# A helical minibinder against a Chloroflexota retroviral aspartyl protease

A tryptophan on a β-strand, with arginines nearby, marks one end of the binding site on this retroviral aspartyl protease from Chloroflexota. The binder is a 69-residue miniprotein that meets the site with two helices. All structures and binding outcomes here come from a prediction model, and none is a laboratory measurement.

Target sequence: MGSFSTTVRVGNPAGGDTFEVEALVDTGASHSMFPTSLLDALHIARRSQFDGTLADGSEVSYWSGWALIGIDGEEATCRVIFGPEGDDSSVVGSTTLQMLMFKVDPVREVLEPTTRIRL

Starting binder: QSERERRIRAMIRYFRRLLTTLQTLMLEAFDEANAGGDDEEEAAEFDDELEAFQTFAMEEMMRAVRRAA

Predicted structure:
């Protein structure tokens, strides 16, 4: 079951310009991650740090903040991680998908709304 | 069916918009109350609680919508 990418709009919850980026949909990640330079350009404040463990076992901390995240006409304020630079560095995690009420369709490799009526 | 689905999505979007507004106000109030402070521990604790509340509120709204459907 593979990962896929989607177009994500990222902005400051207080308003202003937004950027669109391609992000990997990865439900194994708890939080979305975007390049630090992108979040800085949006004036997202570094508020607190999450602890993490690198592949070599060393402990690291990542800055976190709050960003407005939009996918397919849905948007919400979500906690995000200041991540590495690069065109392929953006990730949409499970907490963002929950706030936007999407589920992953792994066969079609798309996001689907989760609010289906039970009738 | 698609009309009902549209209405349900609209309700949840409205709720989420209210949540986003509330969260922004709470963040601004916290930051104003701690202006000039450099207390990362208090910010981390506040943000942890805000995220937990956000998750809880959305889950409860989703549960209520599913039950009514």
């Amino acid at each position: 079951m593979g990962s896929f990418s989607t177009t994500v709009r990222v902005g400051n919850p207080a308003g202003g310009d937004t950027f669109e980026v391609e992000a990997l949909v990865d439900t194994g990640a708890s939080h979305s991650m975007f390049p630090t330079s992108l979040l800085d350009a949006l004036h997202i404040a570094r508020r607190s740090q999450f602890d993490g463990t690198l592949a070599d076992g060393s402990e690291v901390s990542y800055w976190s903040g709050w960003a407005l995240i939009g996918i397919d006409g849905e948007e919400a304020t979500c906690r995000v991680i200041f991540g590495p630079e690069g065109d392929d560095s953006s990730v949409v995690g499970s907490t963002t998908l929950q706030m936007l009420m999407f589920k992953v369709d792994p066969v079609r490799e798309v996001l689907e709304p989760t609010t289906r009526i039970r009738l | 069916q698609s009309e009902r689905e549209r209405r349900i999505r609209a309700m949840i979007r409205y709720f989420r918009r209210l949540l986003t507004t509330l969260q922004t106000l709470m963040l601004e109030a916290f930051d104003e109350a701690n202006a000039g402070g450099d207390d990362e521990e208090e910010a981390a604790e506040f943000d942890d609680e805000l995220e937990a509340f956000q998750t809880f509120a959305m889950e409860e709204m989703m549960r209520a919508v599913r039950r009514a459907a």

Each candidate changes the best design so far, called the parent, and is compared with it.

## Helix 2 at the tryptophan and the target helix

Candidate 1 changes L to M at position 50 and T to H at position 55. L50 rests on target W66, while T55 only grazes target Q98. Predicted binding is improved, and this becomes the parent. M50 stays on the tryptophan, and H55 reaches target T95, Q98 and M99. The larger histidine may fill a gap, though neither change is tested alone.

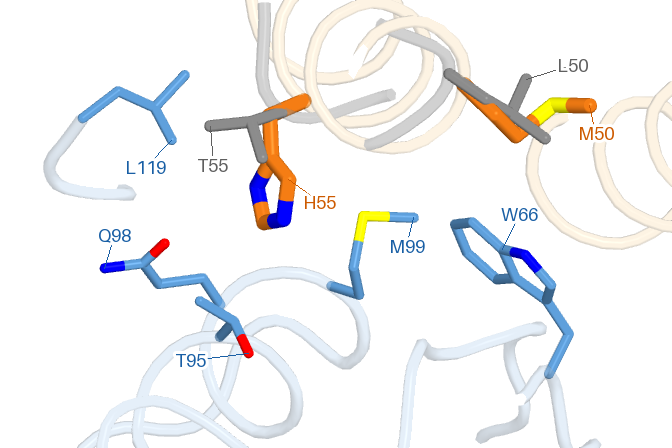
L to M at 50 and T to H at 55, with old side chains gray, new ones orange, and target W66, T95, Q98, M99 and L119 blue. Throughout, dashed lines are the polar contacts of just the one model drawn; the discussion ignores those that don't recur across predictions.

## Helix 1 along the acidic strand

Candidate 2 changes R to Y at position 16. R16 forms a salt bridge with target E74 and hydrogen bonds to the backbone of target E75 and M99. The calculation strongly disfavors it. Tyrosine packs broadly and bonds to the backbone of target M99 and L100, but this apparently cannot replace the arginine's charge and reach.

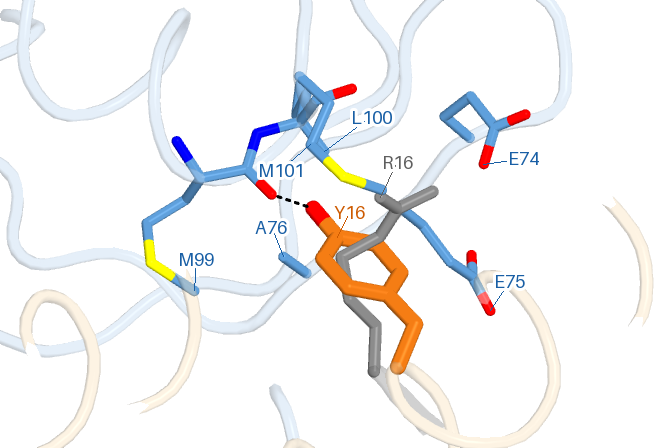
R to Y at 16, beside target E74, E75 and M99.

Candidate 3 combines L to K at position 19 with L to Y at position 27. L19 lies at the edge of target M99, and L27 packs against target W66. Predicted binding is reduced. K19 bonds to the same backbone groups R16 uses in the parent, and R16 loses its bond to target E75. Y27 leaves the tryptophan for target P13 and A14. Either competition between the basic residues or lost packing could be responsible.

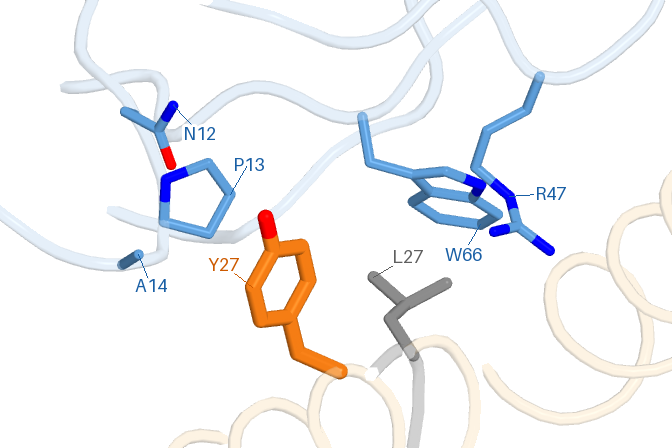
L to Y at 27, with target P13, A14 and W66.

Candidate 4 changes R to H at position 13, where the arginine pairs with target E74. It is disfavored by the calculation. Histidine still hydrogen bonds to the glutamate, but the salt bridge is gone, suggesting that a full positive charge matters here.

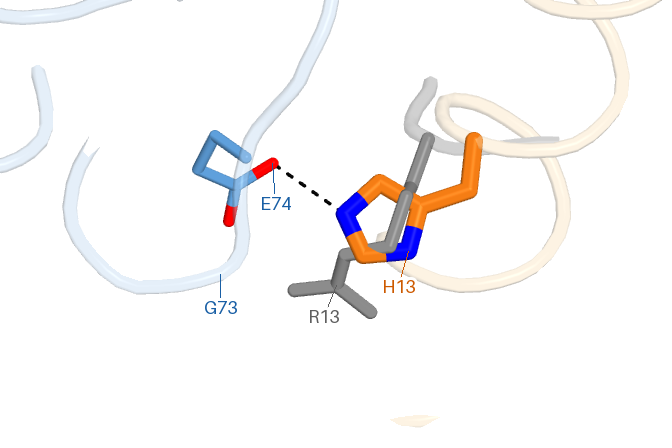
R to H at 13, near target G73 and E74.

## Polar margins of the interface

Candidate 5 changes A to I at position 44 and D to Q at position 48. A44 skims target S48 and R79, and D48 forms a salt bridge with that arginine. Predicted binding is essentially unchanged. Both new side chains make only marginal contact, so the bridge seems dispensable.

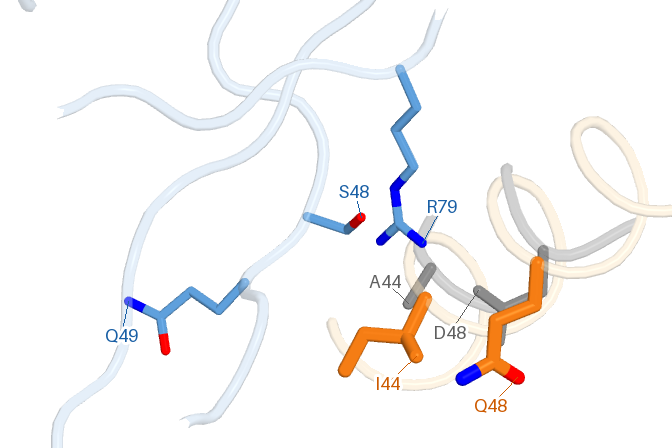
A to I at 44 and D to Q at 48, with target S48, Q49 and R79.

Candidate 6 changes Q to S at position 54. Q54 touches target W66 and M99 and bonds to the backbone of target T77. The prediction stays about level. Serine keeps only the methionine contact, so the glutamine's longer reach probably adds little.

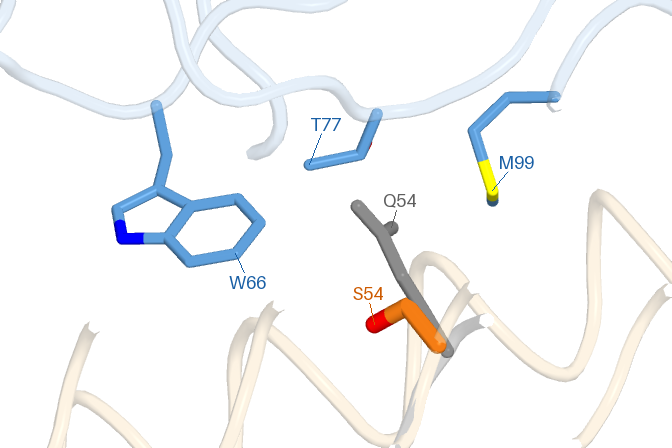
Q to S at 54, with target W66, T77 and M99.

Candidate 7 changes T to S at position 24, which sits against target A14. Again, predicted binding hardly moves. Serine merely brushes target P13, as might suit a peripheral position. None of these three candidates is carried forward.

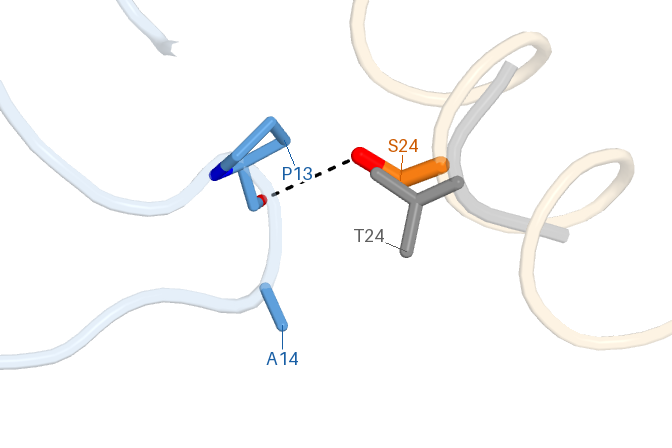
T to S at 24, beside target P13 and A14.

## Helix 1 and the surface around target E74

Candidate 8 repeats R to Y at position 16 and adds F to Y at position 30. R16 links target E74 and the nearby backbone, while F30 is barely within reach of target R47. Predicted binding is sharply reduced. Y30 remains marginal, and Y16 again lacks the salt bridge. Since Y16 alone causes a large drop, it is the likely cause.

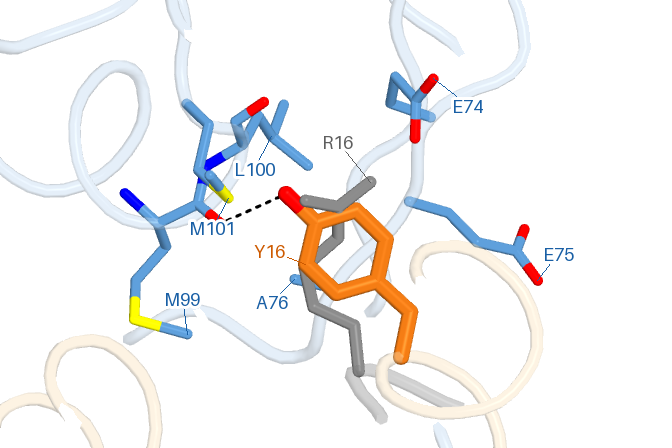
R to Y at 16, with target E74, E75, M99 and L100.

Candidate 9 changes R to F at position 9. R9 forms a salt bridge with target E74 and touches target P113. The change is favored by the calculation and enters the parent. The ring packs against target E74, M101, P113, T114 and T115. With binder R13 and R16 already pairing with the glutamate, covering this partly nonpolar patch seems worth more than another charge.

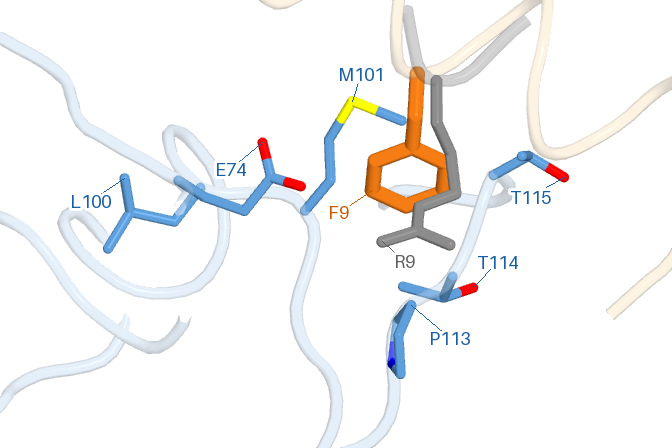
R to F at 9, among target E74, M101, P113, T114 and T115.

Candidate 10 changes T to I at position 20 and E to R at position 51. T20 touches target P13 and bonds to target T77. E51 contacts target W66, bonds to target H31 and pairs with target R79. Predicted binding falls steeply. I20 packs on target L68, E75 and A76, while R51 loses the glutamate's contacts and puts a positive charge beside the target arginine. Repulsion is a plausible cause, but the isoleucine may contribute.

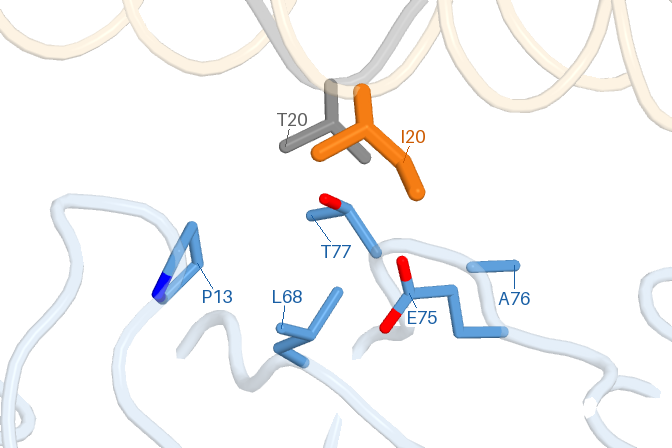
T to I at 20, with target P13, L68, E75, A76 and T77.

## The target's C-terminal tail and neighboring contacts

Candidate 11 changes M to H at position 62, which packs on target M101 and T115. The calculation disfavors it. Histidine keeps the methionine contact and trades the threonine for target I117. A rigid, polar ring may suit this greasy surface less well than a flexible chain.

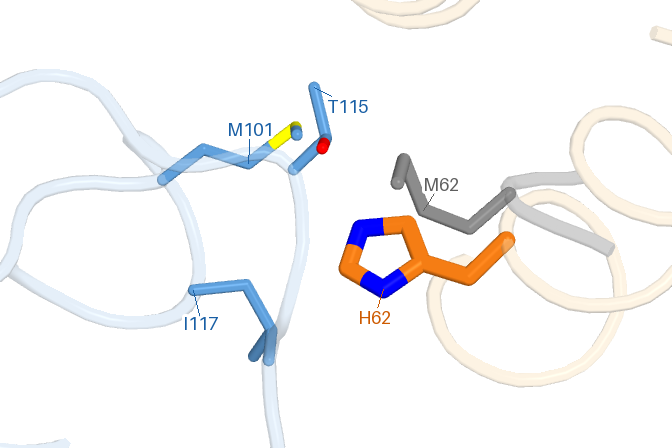
M to H at 62, with target M101, T115 and I117.

Candidate 12 changes R to G at position 16 and D to Y at position 31. R16 holds its network around target E74, and D31 pairs with target R47. Predicted binding is greatly reduced. Glycine makes no stable contact, and Y31 packs on the arginine without a salt bridge. Both may cost something, though the result fits the earlier replacements of R16, and glycine also tends to weaken helices.

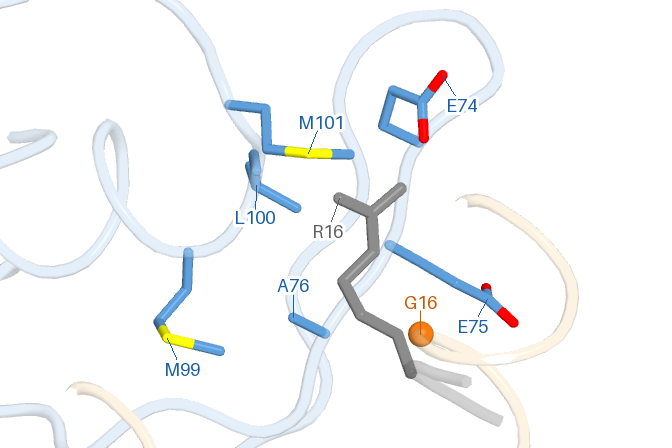
R to G at 16, with target E74, E75 and M99.

Candidate 13 changes R to D at position 66. Binder R66 bonds to the backbone of target T115, despite lying near the like-charged target R116. This is heavily disfavored by the calculation. Aspartate finds no lasting partner. It is probably too short to reach the target arginine, and it cannot donate the backbone hydrogen bond.

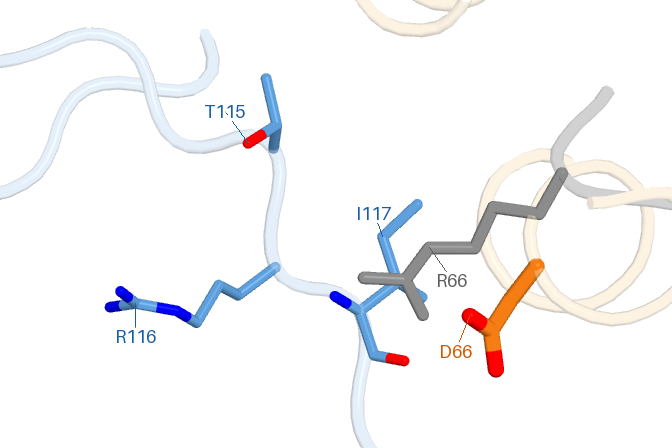
R to D at 66, near target T115, R116 and I117.

Candidate 14 changes T to R at position 20 and E to R at position 59. T20 contacts target P13 and T77, and E59 rests on target L119. Predicted binding is improved, making this the new parent. R20 pairs with target E75, bonds to the backbone of target P13 and packs on target L68. R59 adds a bond to the backbone of L119, the target's last residue. Both arginines seem to reach polar partners the old residues miss, but their contributions cannot be separated.

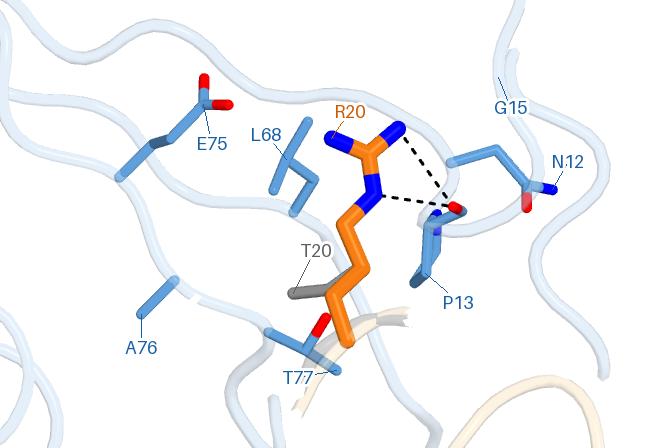
T to R at 20, with target P13, L68, E75 and T77.

Candidate 15 changes I to L at position 8 and Q to E at position 23. I8 packs on target T115, and Q23 lightly touches target W66 and T77. The calculation disfavors the pair by a wide margin. E23 gains a hydrogen bond to target T77, but L8 loses contact, and binder F9 slips off target E74 and M101. Loosened packing at the start of helix 1 may explain the drop, though the new charge could also matter.

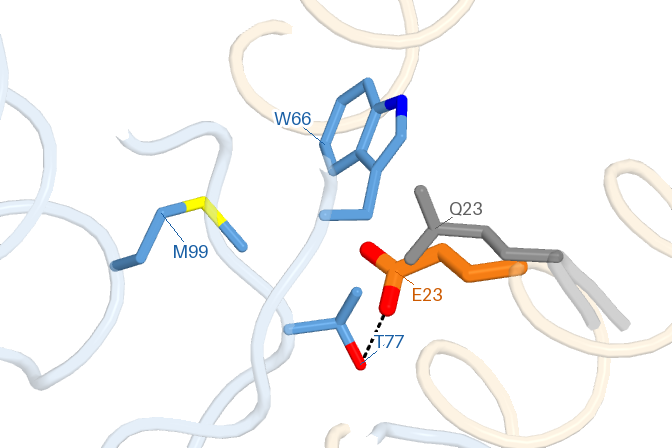
Q to E at 23, with target W66, T77 and M99.

## The basic rim

Candidate 16 changes D to N at position 48, the salt-bridge partner of target R79. Predicted binding is about the same, and the parent stays. Asparagine hydrogen bonds to the arginine instead. As with glutamine earlier, the charge appears optional here.

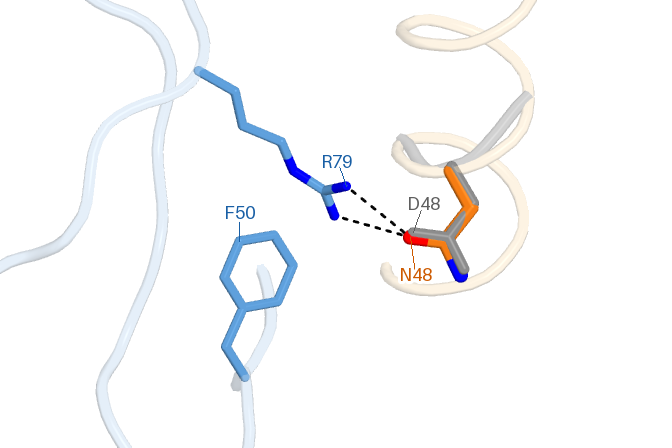
D to N at 48, with target F50 and R79.

## The whole interface

The best design is candidate 14, carrying F9, R20, M50, H55 and R59. Its predicted binding is much improved over the start, and its interface is modelled with confidence.

Final binder: QSERERRIFAMIRYFRRLLRTLQTLMLEAFDEANAGGDDEEEAAEFDDEMEAFQHFAMREMMRAVRRAA

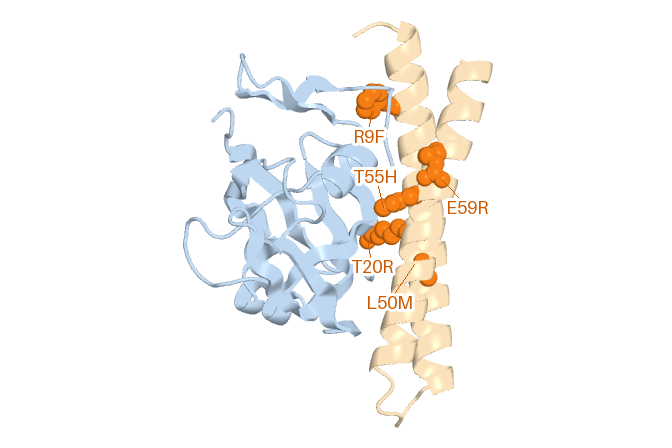
The final complex, with the target pale blue, the binder pale orange, and side chains that differ from the start as orange spheres.

Around target E74 and E75, the predictions favor arginine at binder positions 13 and, especially, 16. Toward the target's tail, they favor an aromatic ring at 9, methionine over histidine at 62, and arginine's long hydrogen-bond donor at 66. R20 with R59, and M50 with H55, are favored as pairs.

Evidence from paired changes also supports keeping binder I8 against target T115, L27 against target W66, and acidic residues at 31 and 51 facing target R47 and R79. Binder positions 24, 44, 48 and 54 tolerate the replacements tried.

The predictions argue against replacing R16, putting a short acid at 66, or, less certainly, aiming a positive charge at target R79. They favor side chains that match the local charge and can reach the target's exposed backbone, with nonpolar packing around target M101.